Designing a nanobody against BPTI/Kunitz domain-containing protein 3

The target was BPTI/Kunitz domain-containing protein 3, represented by this sequence: QFDPSKWFMGSNLGGLQGFGVLPARCLNYLEAGYSRGNRLPSHRFFFNSTSGNCEQFVYYGRGGNRNNFRDVFKCMKSCGCKQQRNGGVPCNPPSQPVVRYYYDTFTKLCNTFQHTGCGGNSNHFKDWNDCFFTCGNGFET

The starting nanobody, numbered sequentially along its chain, was: QLQLVESGGGLVQAGGSMRLSCAASRNIENLPSGWHRQAPGKQRELVAKIYSSRTYYADSVKGRFTISRDNTKNTVYLQMNSLKVEDTAVYYCAAVVSETQEKYWGQGTQVTVSS

The two are predicted to dock like this:
């Protein structure tokens, strides 16, 4: 199949964040649930498909949907790391493009791409080790 | 090349504690490092990982296990408290070298928790 990441380096073309392969759970709306019985509210994370980020919310203990993660790493592994790379938007004031890292779900490797330094989504890291620590399968063969 | 050698495993009673060590053949200060385990008949699973000041723990060990690193000794540790029989496994240390993107594993050390 084609590799769309090769065609969109260094730019955000809007529709590319929606391209392909995010799991359905990542596209659910935020649902904070409801309080019932002795369940206490807790902090959770959900994937915000508009911002492309894993964001914290208060979960009331019951209900909701699968776009609800106990920690940011689980949210990133399930959703954030699976986004198509996004080269950002023009900065104001203008700046030179920079090299950043993204996780490529096809190759399962962290690779470089050009980024404006502004905007984009959370599949975007300043160094390889941070990308690998967040998105990589770690130490599997 | 990077060599990793685990030590500190053995037999321990449920509820007990044990500390695993992973000695690296060179400086691993800026390398993602971690511990995995494999119980008989099961897939290898991540237990904990560390990079810089960031740590992550699997849900099954959170609150009981602590990963740490001593950069002067090029050693990664796994402190295991409140051990359960289901923690029985071979524990593997791992690290990744960013220049080559290669993953390195130790030989493993057996941890056996008896009831």
């Amino acid at each position: 199949q084609f590799d769309p990441s090769k065609w969109f380096m260094g730019s955000n073309l809007g529709g590319l964040q929606g391209f392909g392969v995010l799991p359905a759970r990542c596209l659910n709306y935020l649902e904070a649930g409801y309080s019932r019985g002795n369940r206490l509210p807790s902090h959770r994370f959900f994937f915000n498909s508009t911002s492309g980020n894993c964001e914290q919310f208060v979960y009331y203990g019951r209900g909701g949907n699968r776009n609800n993660f106990r920690d940011v790493f689980k949210c990133m592994k399930s959703c954030g790391c699976k986004q198509q790379r996004n080269g950002g938007v023009p900065c104001n004031p203008p700046s030179q493009p920079v090299v950043r890292y993204y996780y490529d779900t096809f190759t399962k490797l962290c690779n470089t791409f050009q980024h404006t330094g502004c905007g984009g989504n959370s599949n975007h890291f300043k160094d390889w080790n941070d990308c690998f620590f967040t998105c990589g399968n770690g130490f599997e063969t | 090349q990077l060599q990793l050698v685990e030590s500190g495993g053995g037999l321990v009673q449920a509820g007990g504690s044990m500390r695993l060590s992973c000695a690296a053949s060179r400086n691993i200060e800026n390398l993602p490092s971690g511990w995995h385990r494999q119980a008989p008949g099961k897939q290898r699973e991540l237990v904990a990982k560390i990079y810089s000041s960031r740590t992550y723990y699997a849900d099954s060990v959170k609150g009981r296990f602590t990963i740490s690193r001593d950069n002067t000794k090029n050693t990664v540790y796994l402190q295991m408290n409140s051990l359960k029989v289901e923690d029985t496994a071979v524990y593997y240390c791992a690290a990744v070298v960013s220049e080559t993107q290669e993953k390195y594993w130790g030989q493993g050390t057996q941890v056996t928790v008896s009831s």

All structures and binding effects described here came from prediction rather than measurement.

1. The first change was Ala94Met, in the binder's CDR3 loop, where alanine rested against target Phe139. The variant was predicted to bind about as well as the parent sequence and was not kept. Methionine met the same ring, and binder Leu46 joined it, but binder Val96 lost its contact there. These gains and losses may have cancelled out.

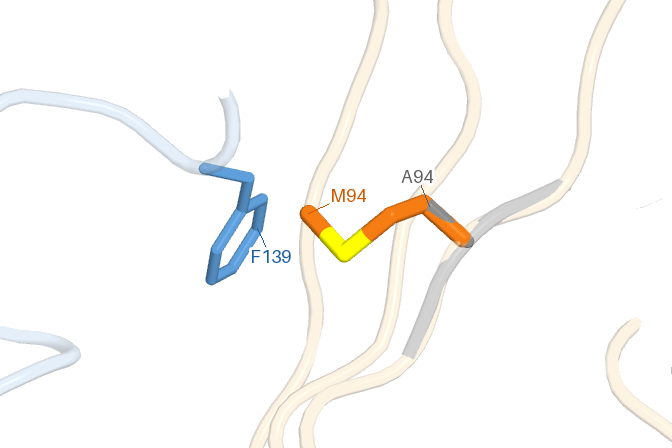
Ala94Met beside target Phe139, with the old binder laid onto the new pose, the old side chain gray, the new one orange and the target blue. Dashes in these pictures mark polar contacts in a single prediction; a bond that most other predictions lack is treated as absent in the text.

2. Ser33Ala removed a hydroxyl from a binder CDR1 residue that only grazed target Phe139. Computed binding was probably down, so the parent sequence stayed. Alanine was just as marginal a contact, while binder Lys103 slipped off target Phe132 and Phe139. Any penalty therefore seemed to be indirect.

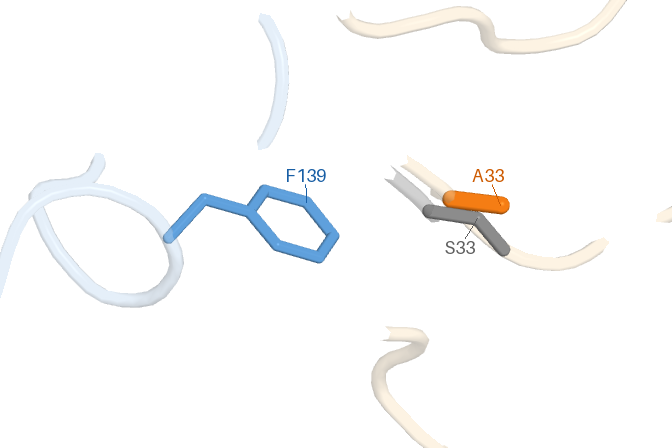
Ser33Ala near target Phe139.

3. Pro32Val replaced a binder CDR1 proline that lay against target Asn129 and Phe132. In the model, this made the binder stick more tightly, and the variant became the parent sequence. Valine kept both contacts and also reached target Phe133 and Phe139. Its compact, branched, nonpolar side chain apparently filled the space among these rings better than proline had.

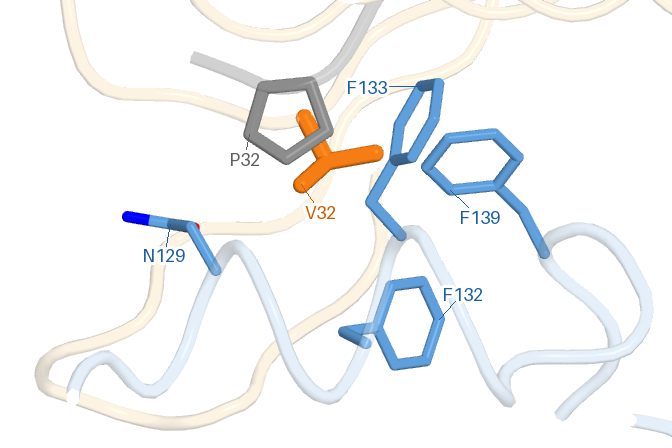
Pro32Val with target Asn129, Phe132, Phe133 and Phe139.

4. Ala94Met was tried with Val32 in place, the binder's alanine still touching target Phe139. The calculations indicated that it was neutral toward complex formation, and alanine was retained. Methionine again met Phe139, and binder Arg44 reached target Thr141, but binder Lys103 lost its packing against Phe139. The flexible side chain seemed to be accommodated without net benefit.

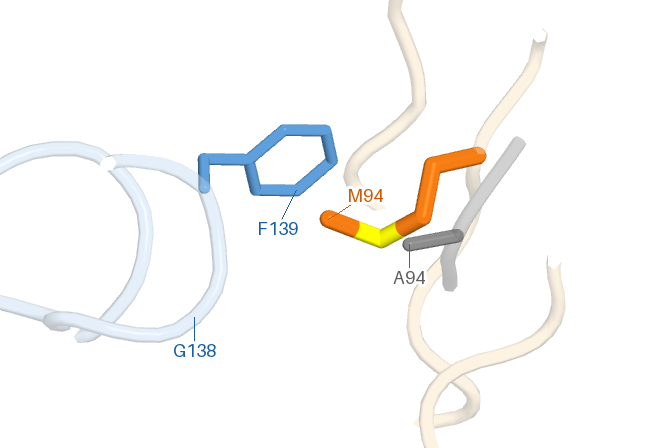
Ala94Met with target Gly138 and Phe139.

5. Lys103Phe altered the binder's CDR3, where lysine lay along target Phe132, Phe139 and Glu140 and hydrogen-bonded to the Glu140 backbone. The change was predicted to favor binding and joined Val32 in the parent sequence. Phenylalanine gave up the hydrogen bond, kept both aromatic partners and added target Leu109 and Thr141. This largely nonpolar patch probably suited a broad ring better than a slender chain with a charged tip.

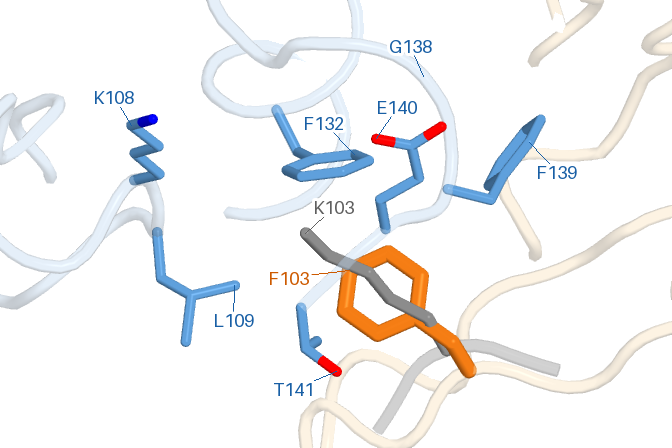
Lys103Phe with target residues including Leu109, Phe132, Phe139, Glu140 and Thr141.

6. Val32Ile added one carbon to the binder side chain nestled among target Asn129, Phe132, Phe133 and Phe139. The variant was expected, with some doubt, to bind more weakly than the parent sequence, and it was set aside. Isoleucine kept the other partners but lost Phe139, as did binder His36. Even this small addition may have nudged that ring out of place.

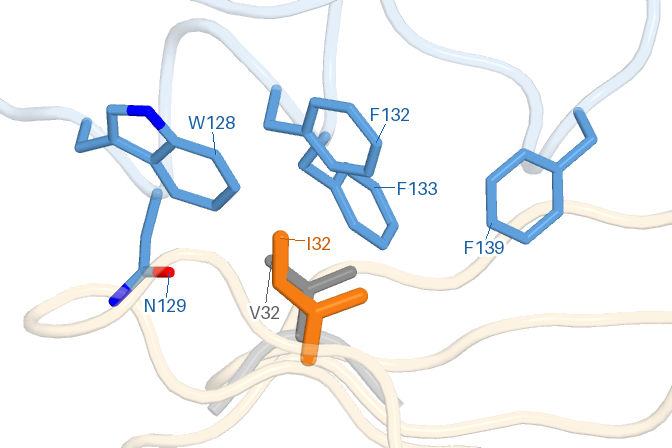
Val32Ile with target Trp128, Asn129, Phe132, Phe133 and Phe139.

7. Val32Tyr put an aromatic ring at the same binder position, where valine touched target Asn129 and the phenylalanine cluster. The result was predicted to be a far poorer binder, so valine stayed. Tyrosine made a backbone hydrogen bond to Asn129 but lost target Phe132 and Phe139, keeping Phe133. Binder His36 and Ala94 also parted from Phe139, suggesting that the ring was too large for the space.

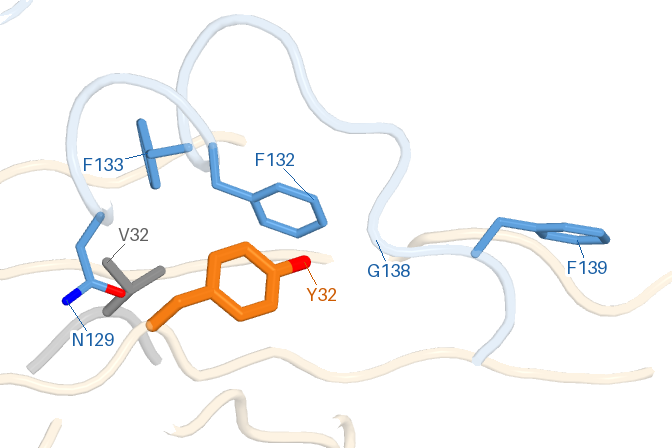
Val32Tyr with target Asn129, Phe132, Phe133, Gly138 and Phe139.

8. Ala94Trp placed the largest side chain where the binder's methyl group met target Phe139. Predicted binding went down, and the change was dropped. Tryptophan found no consistent partner on the target, and binder Val32 and His36 both lost Phe139. The rigid indole probably obstructed the hollow that had received the target's ring.

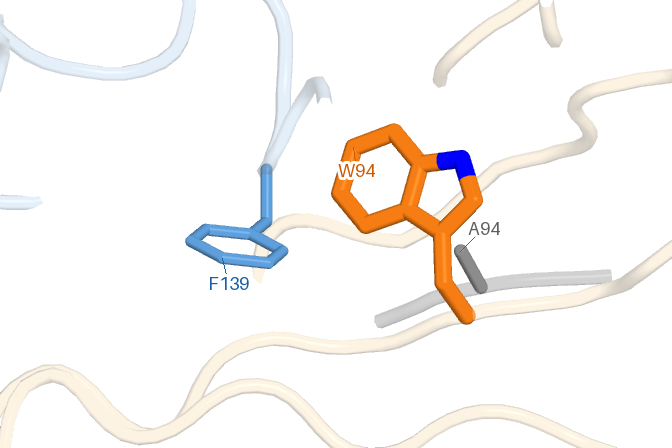
Ala94Trp with target Phe139.

9. Tyr51His changed a binder CDR2 tyrosine that hydrogen-bonded to target Asp127 and lay across Asn129, Asp130 and Phe133 on a target helix. The modelled binder held the target far less tightly, and tyrosine was kept. Histidine still touched Asn129 and Phe133 but neither aspartate, and binder Arg54 lost its hydrogen bond to target Thr134. The smaller ring apparently could not span the same surface.

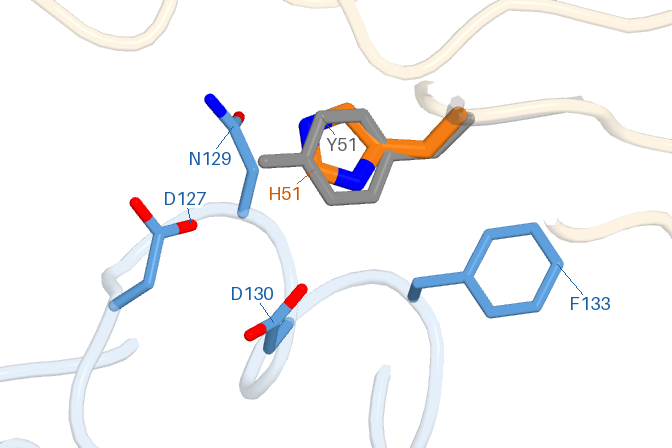
Tyr51His with target Asp127, Asn129, Asp130 and Phe133.

10. Phe103Leu exchanged the binder ring that contacted target Leu109, Phe132, Phe139 and Thr141 for an aliphatic group. The calculations indicated that this probably disfavored complex formation, and the parent sequence stood. Leucine reached only Phe139, which binder Trp105 no longer pressed against. Nonpolar character alone seemed insufficient without the reach and flat face of phenylalanine.

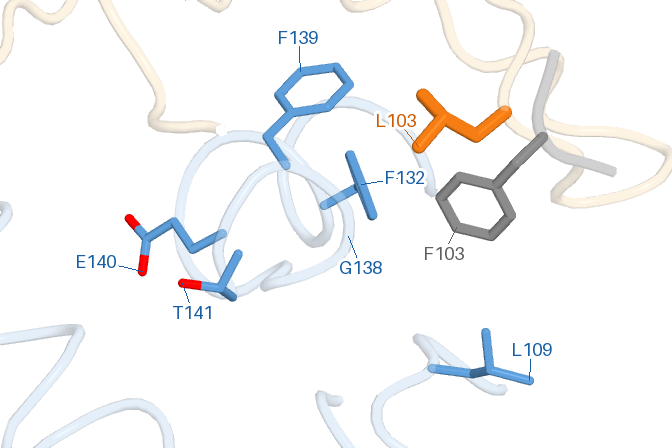
Phe103Leu with target residues including Leu109, Phe132, Phe139 and Thr141.

11. Ala94Tyr introduced a phenol in place of the binder alanine next to target Phe139. It was computed to disfavor binding and was not adopted. Tyrosine touched target Gly138 instead, while binder Val32 lost Phe139 and binder Val96 lost target Phe132. As with tryptophan, a stiff ring seemed to disturb the surrounding nonpolar contacts.

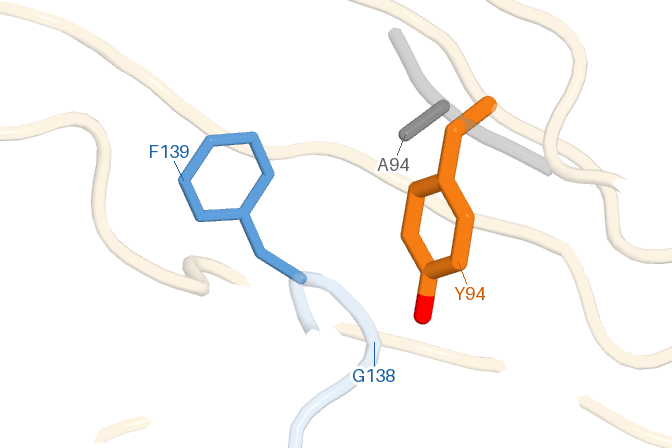
Ala94Tyr with target Gly138 and Phe139.

12. Arg54Leu replaced a binder CDR2 arginine that formed a salt bridge with target Asp130, hydrogen-bonded to target Thr134 and leaned on target Phe133. The variant was expected to bind more weakly than the parent sequence and was discarded. Leucine preserved only the Phe133 contact. Its side chain had no charge or hydrogen-bond donor, so the lost polar interactions were the likely cost.

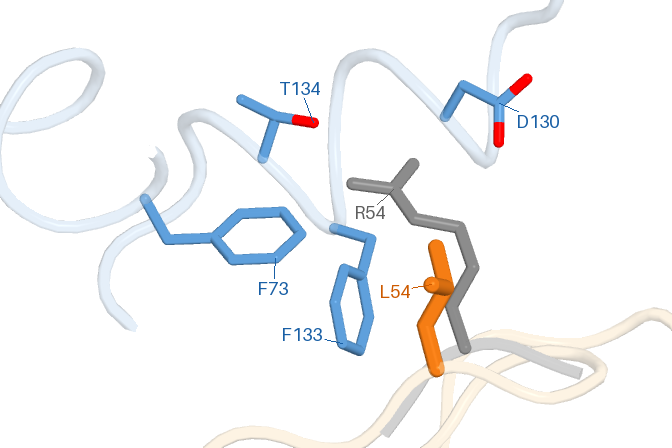
Arg54Leu with target Phe73, Asp130, Phe133 and Thr134.

13. Arg54Trp substituted a broad aromatic group for the same binder arginine, the partner of target Asp130, Phe133 and Thr134. This step gave a poorer predicted binder, and arginine remained. Tryptophan lay against target Phe73, Asp130 and Phe133 but made neither the salt bridge nor the bond to Thr134. Extra packing apparently did not compensate for them.

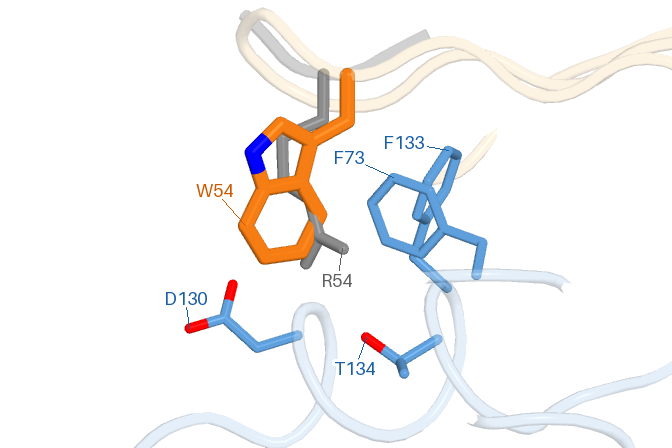
Arg54Trp with target Phe73, Asp130, Phe133 and Thr134.

14. Lys49Glu reversed the charge of a binder CDR2 residue that touched target Phe73 and Phe133 and hydrogen-bonded to the Phe133 backbone. Computed binding fell, so lysine was retained. Glutamate contacted target Phe133 and Phe139 but lost Phe73 and the hydrogen bond. Backbone carbonyls near the end of a helix generally welcome a positive donor, which may explain the preference for lysine.

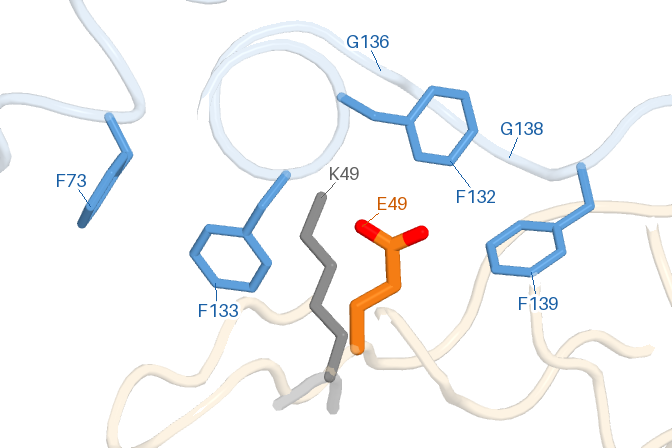
Lys49Glu with target residues including Phe73, Phe133, Gly136 and Phe139.

15. Tyr51Phe removed just the hydroxyl from the binder tyrosine that bonded to target Asp127 and covered target Asn129, Asp130 and Phe133. The binder was predicted to stick less tightly, and the change was not kept. Phenylalanine preserved the ring's contacts but lost the Asp127 bond. Together with the larger penalty for histidine, this suggested that both the hydroxyl and the full-sized ring contributed.

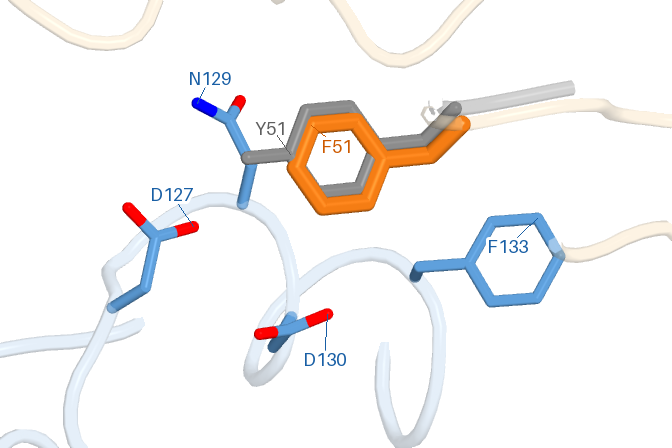
Tyr51Phe with target Asp127, Asn129, Asp130 and Phe133.

16. Val32Pro restored the binder's original residue, now alongside Phe103, where valine contacted target Asn129, Phe132, Phe133 and Phe139. The calculations indicated that this disfavored complex formation, and valine stayed. Proline held only Asn129 and Phe139. This agreed with step 3, where valine had also engaged more of the aromatic cluster.

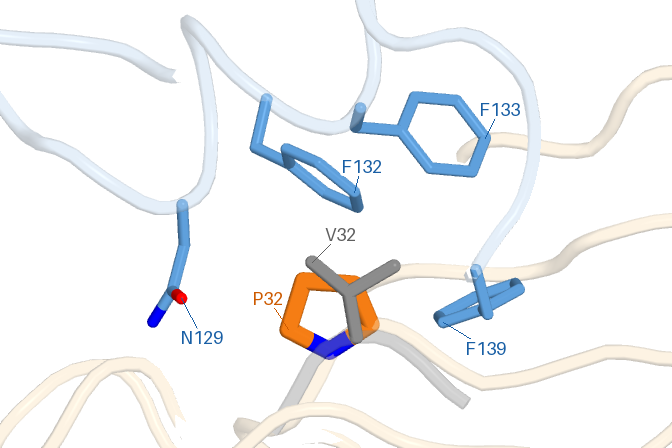
Val32Pro with target Asn129, Phe132, Phe133 and Phe139.

17. Ser33Ala was tried in the binder carrying Val32 and Phe103, with serine still at the fringe of target Phe139. It was predicted to favor binding slightly and entered the parent sequence. Alanine likewise only brushed the ring, and binder Gln101 lost a hydrogen bond to the backbone of target Cys110. The contacts did not explain the gain, although the contrast with step 2 suggested that it depended on the surrounding sequence.

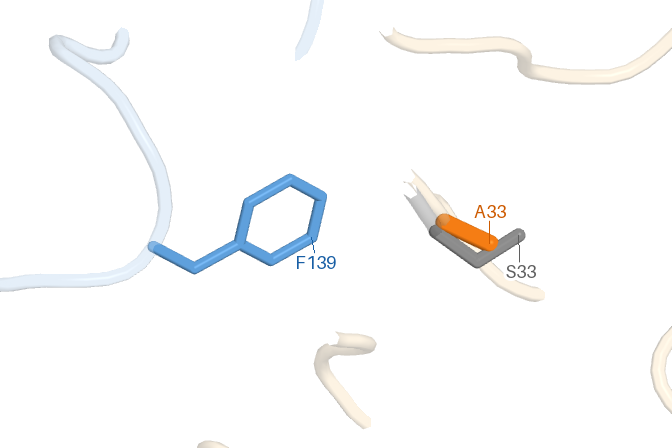
Ser33Ala beside target Phe139.

18. Ala94Phe added a phenyl ring to the binder alanine that adjoined target Phe139. The variant was expected to show weaker binding than the parent sequence and was rejected. The new ring made no lasting target contact, and binder Val32 and Phe103 both lost Phe139. As with tryptophan and tyrosine, rigid bulk probably displaced the target's ring, whereas methionine could bend around it.

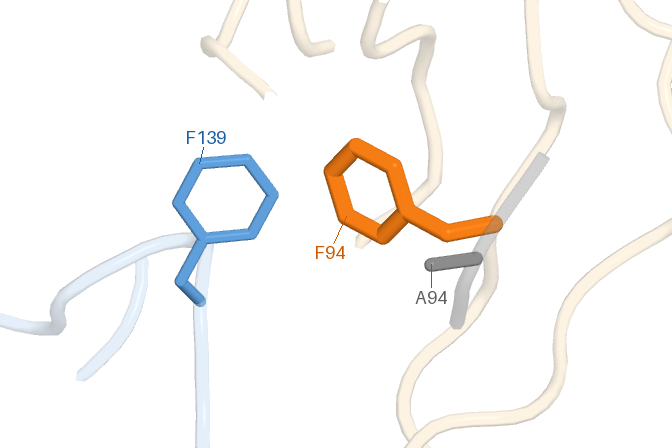
Ala94Phe with target Phe139.

The best design combined Pro32Val, Ser33Ala and Lys103Phe. It was predicted to bind far better than the starting nanobody, with moderate confidence in its modelled interface.

Its sequence was: QLQLVESGGGLVQAGGSMRLSCAASRNIENLVAGWHRQAPGKQRELVAKIYSSRTYYADSVKGRFTISRDNTKNTVYLQMNSLKVEDTAVYYCAAVVSETQEFYWGQGTQVTVSS

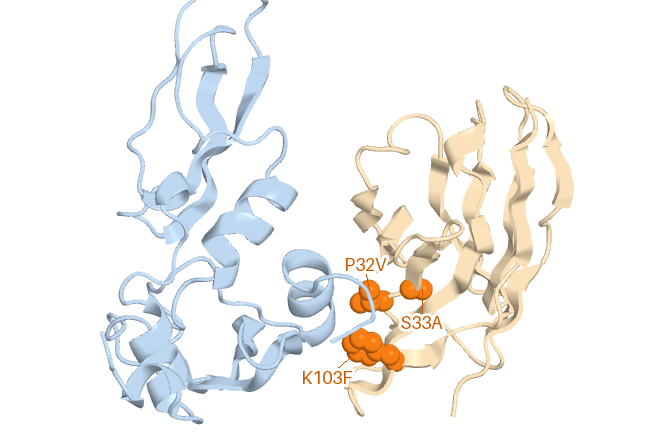
The final complex, with the target pale blue, the binder pale orange and the side chains that differ from the start shown as orange spheres.

Overall, the predictions favored a binder that fitted closely around target Phe132, Phe133 and Phe139. This called for a compact, branched valine at binder position 32, an aromatic ring at 103 that also reached target Leu109, and a small or flexible residue at 94 that left room for Phe139. Alanine at 33 helped slightly, and only in the later sequence.

Along the target helix, the predictions favored specific polar partners in the binder: Tyr51 for target Asp127, Arg54 for target Asp130 and Thr134, and Lys49 for the target backbone at Phe133. Further modelled contacts were never changed directly, including those of binder Val96, Ser98 and Gln101 with target Trp128, and the salt bridges from binder Asp59 and Lys62 to target Lys74 and Asp71.

The predictions disfavored aromatic rings at binder position 94, proline or tyrosine at 32, and probably also isoleucine at 32 and leucine at 103. They likewise went against glutamate at 49, histidine at 51, and trading the polar bonds of 51 or 54 for packing alone.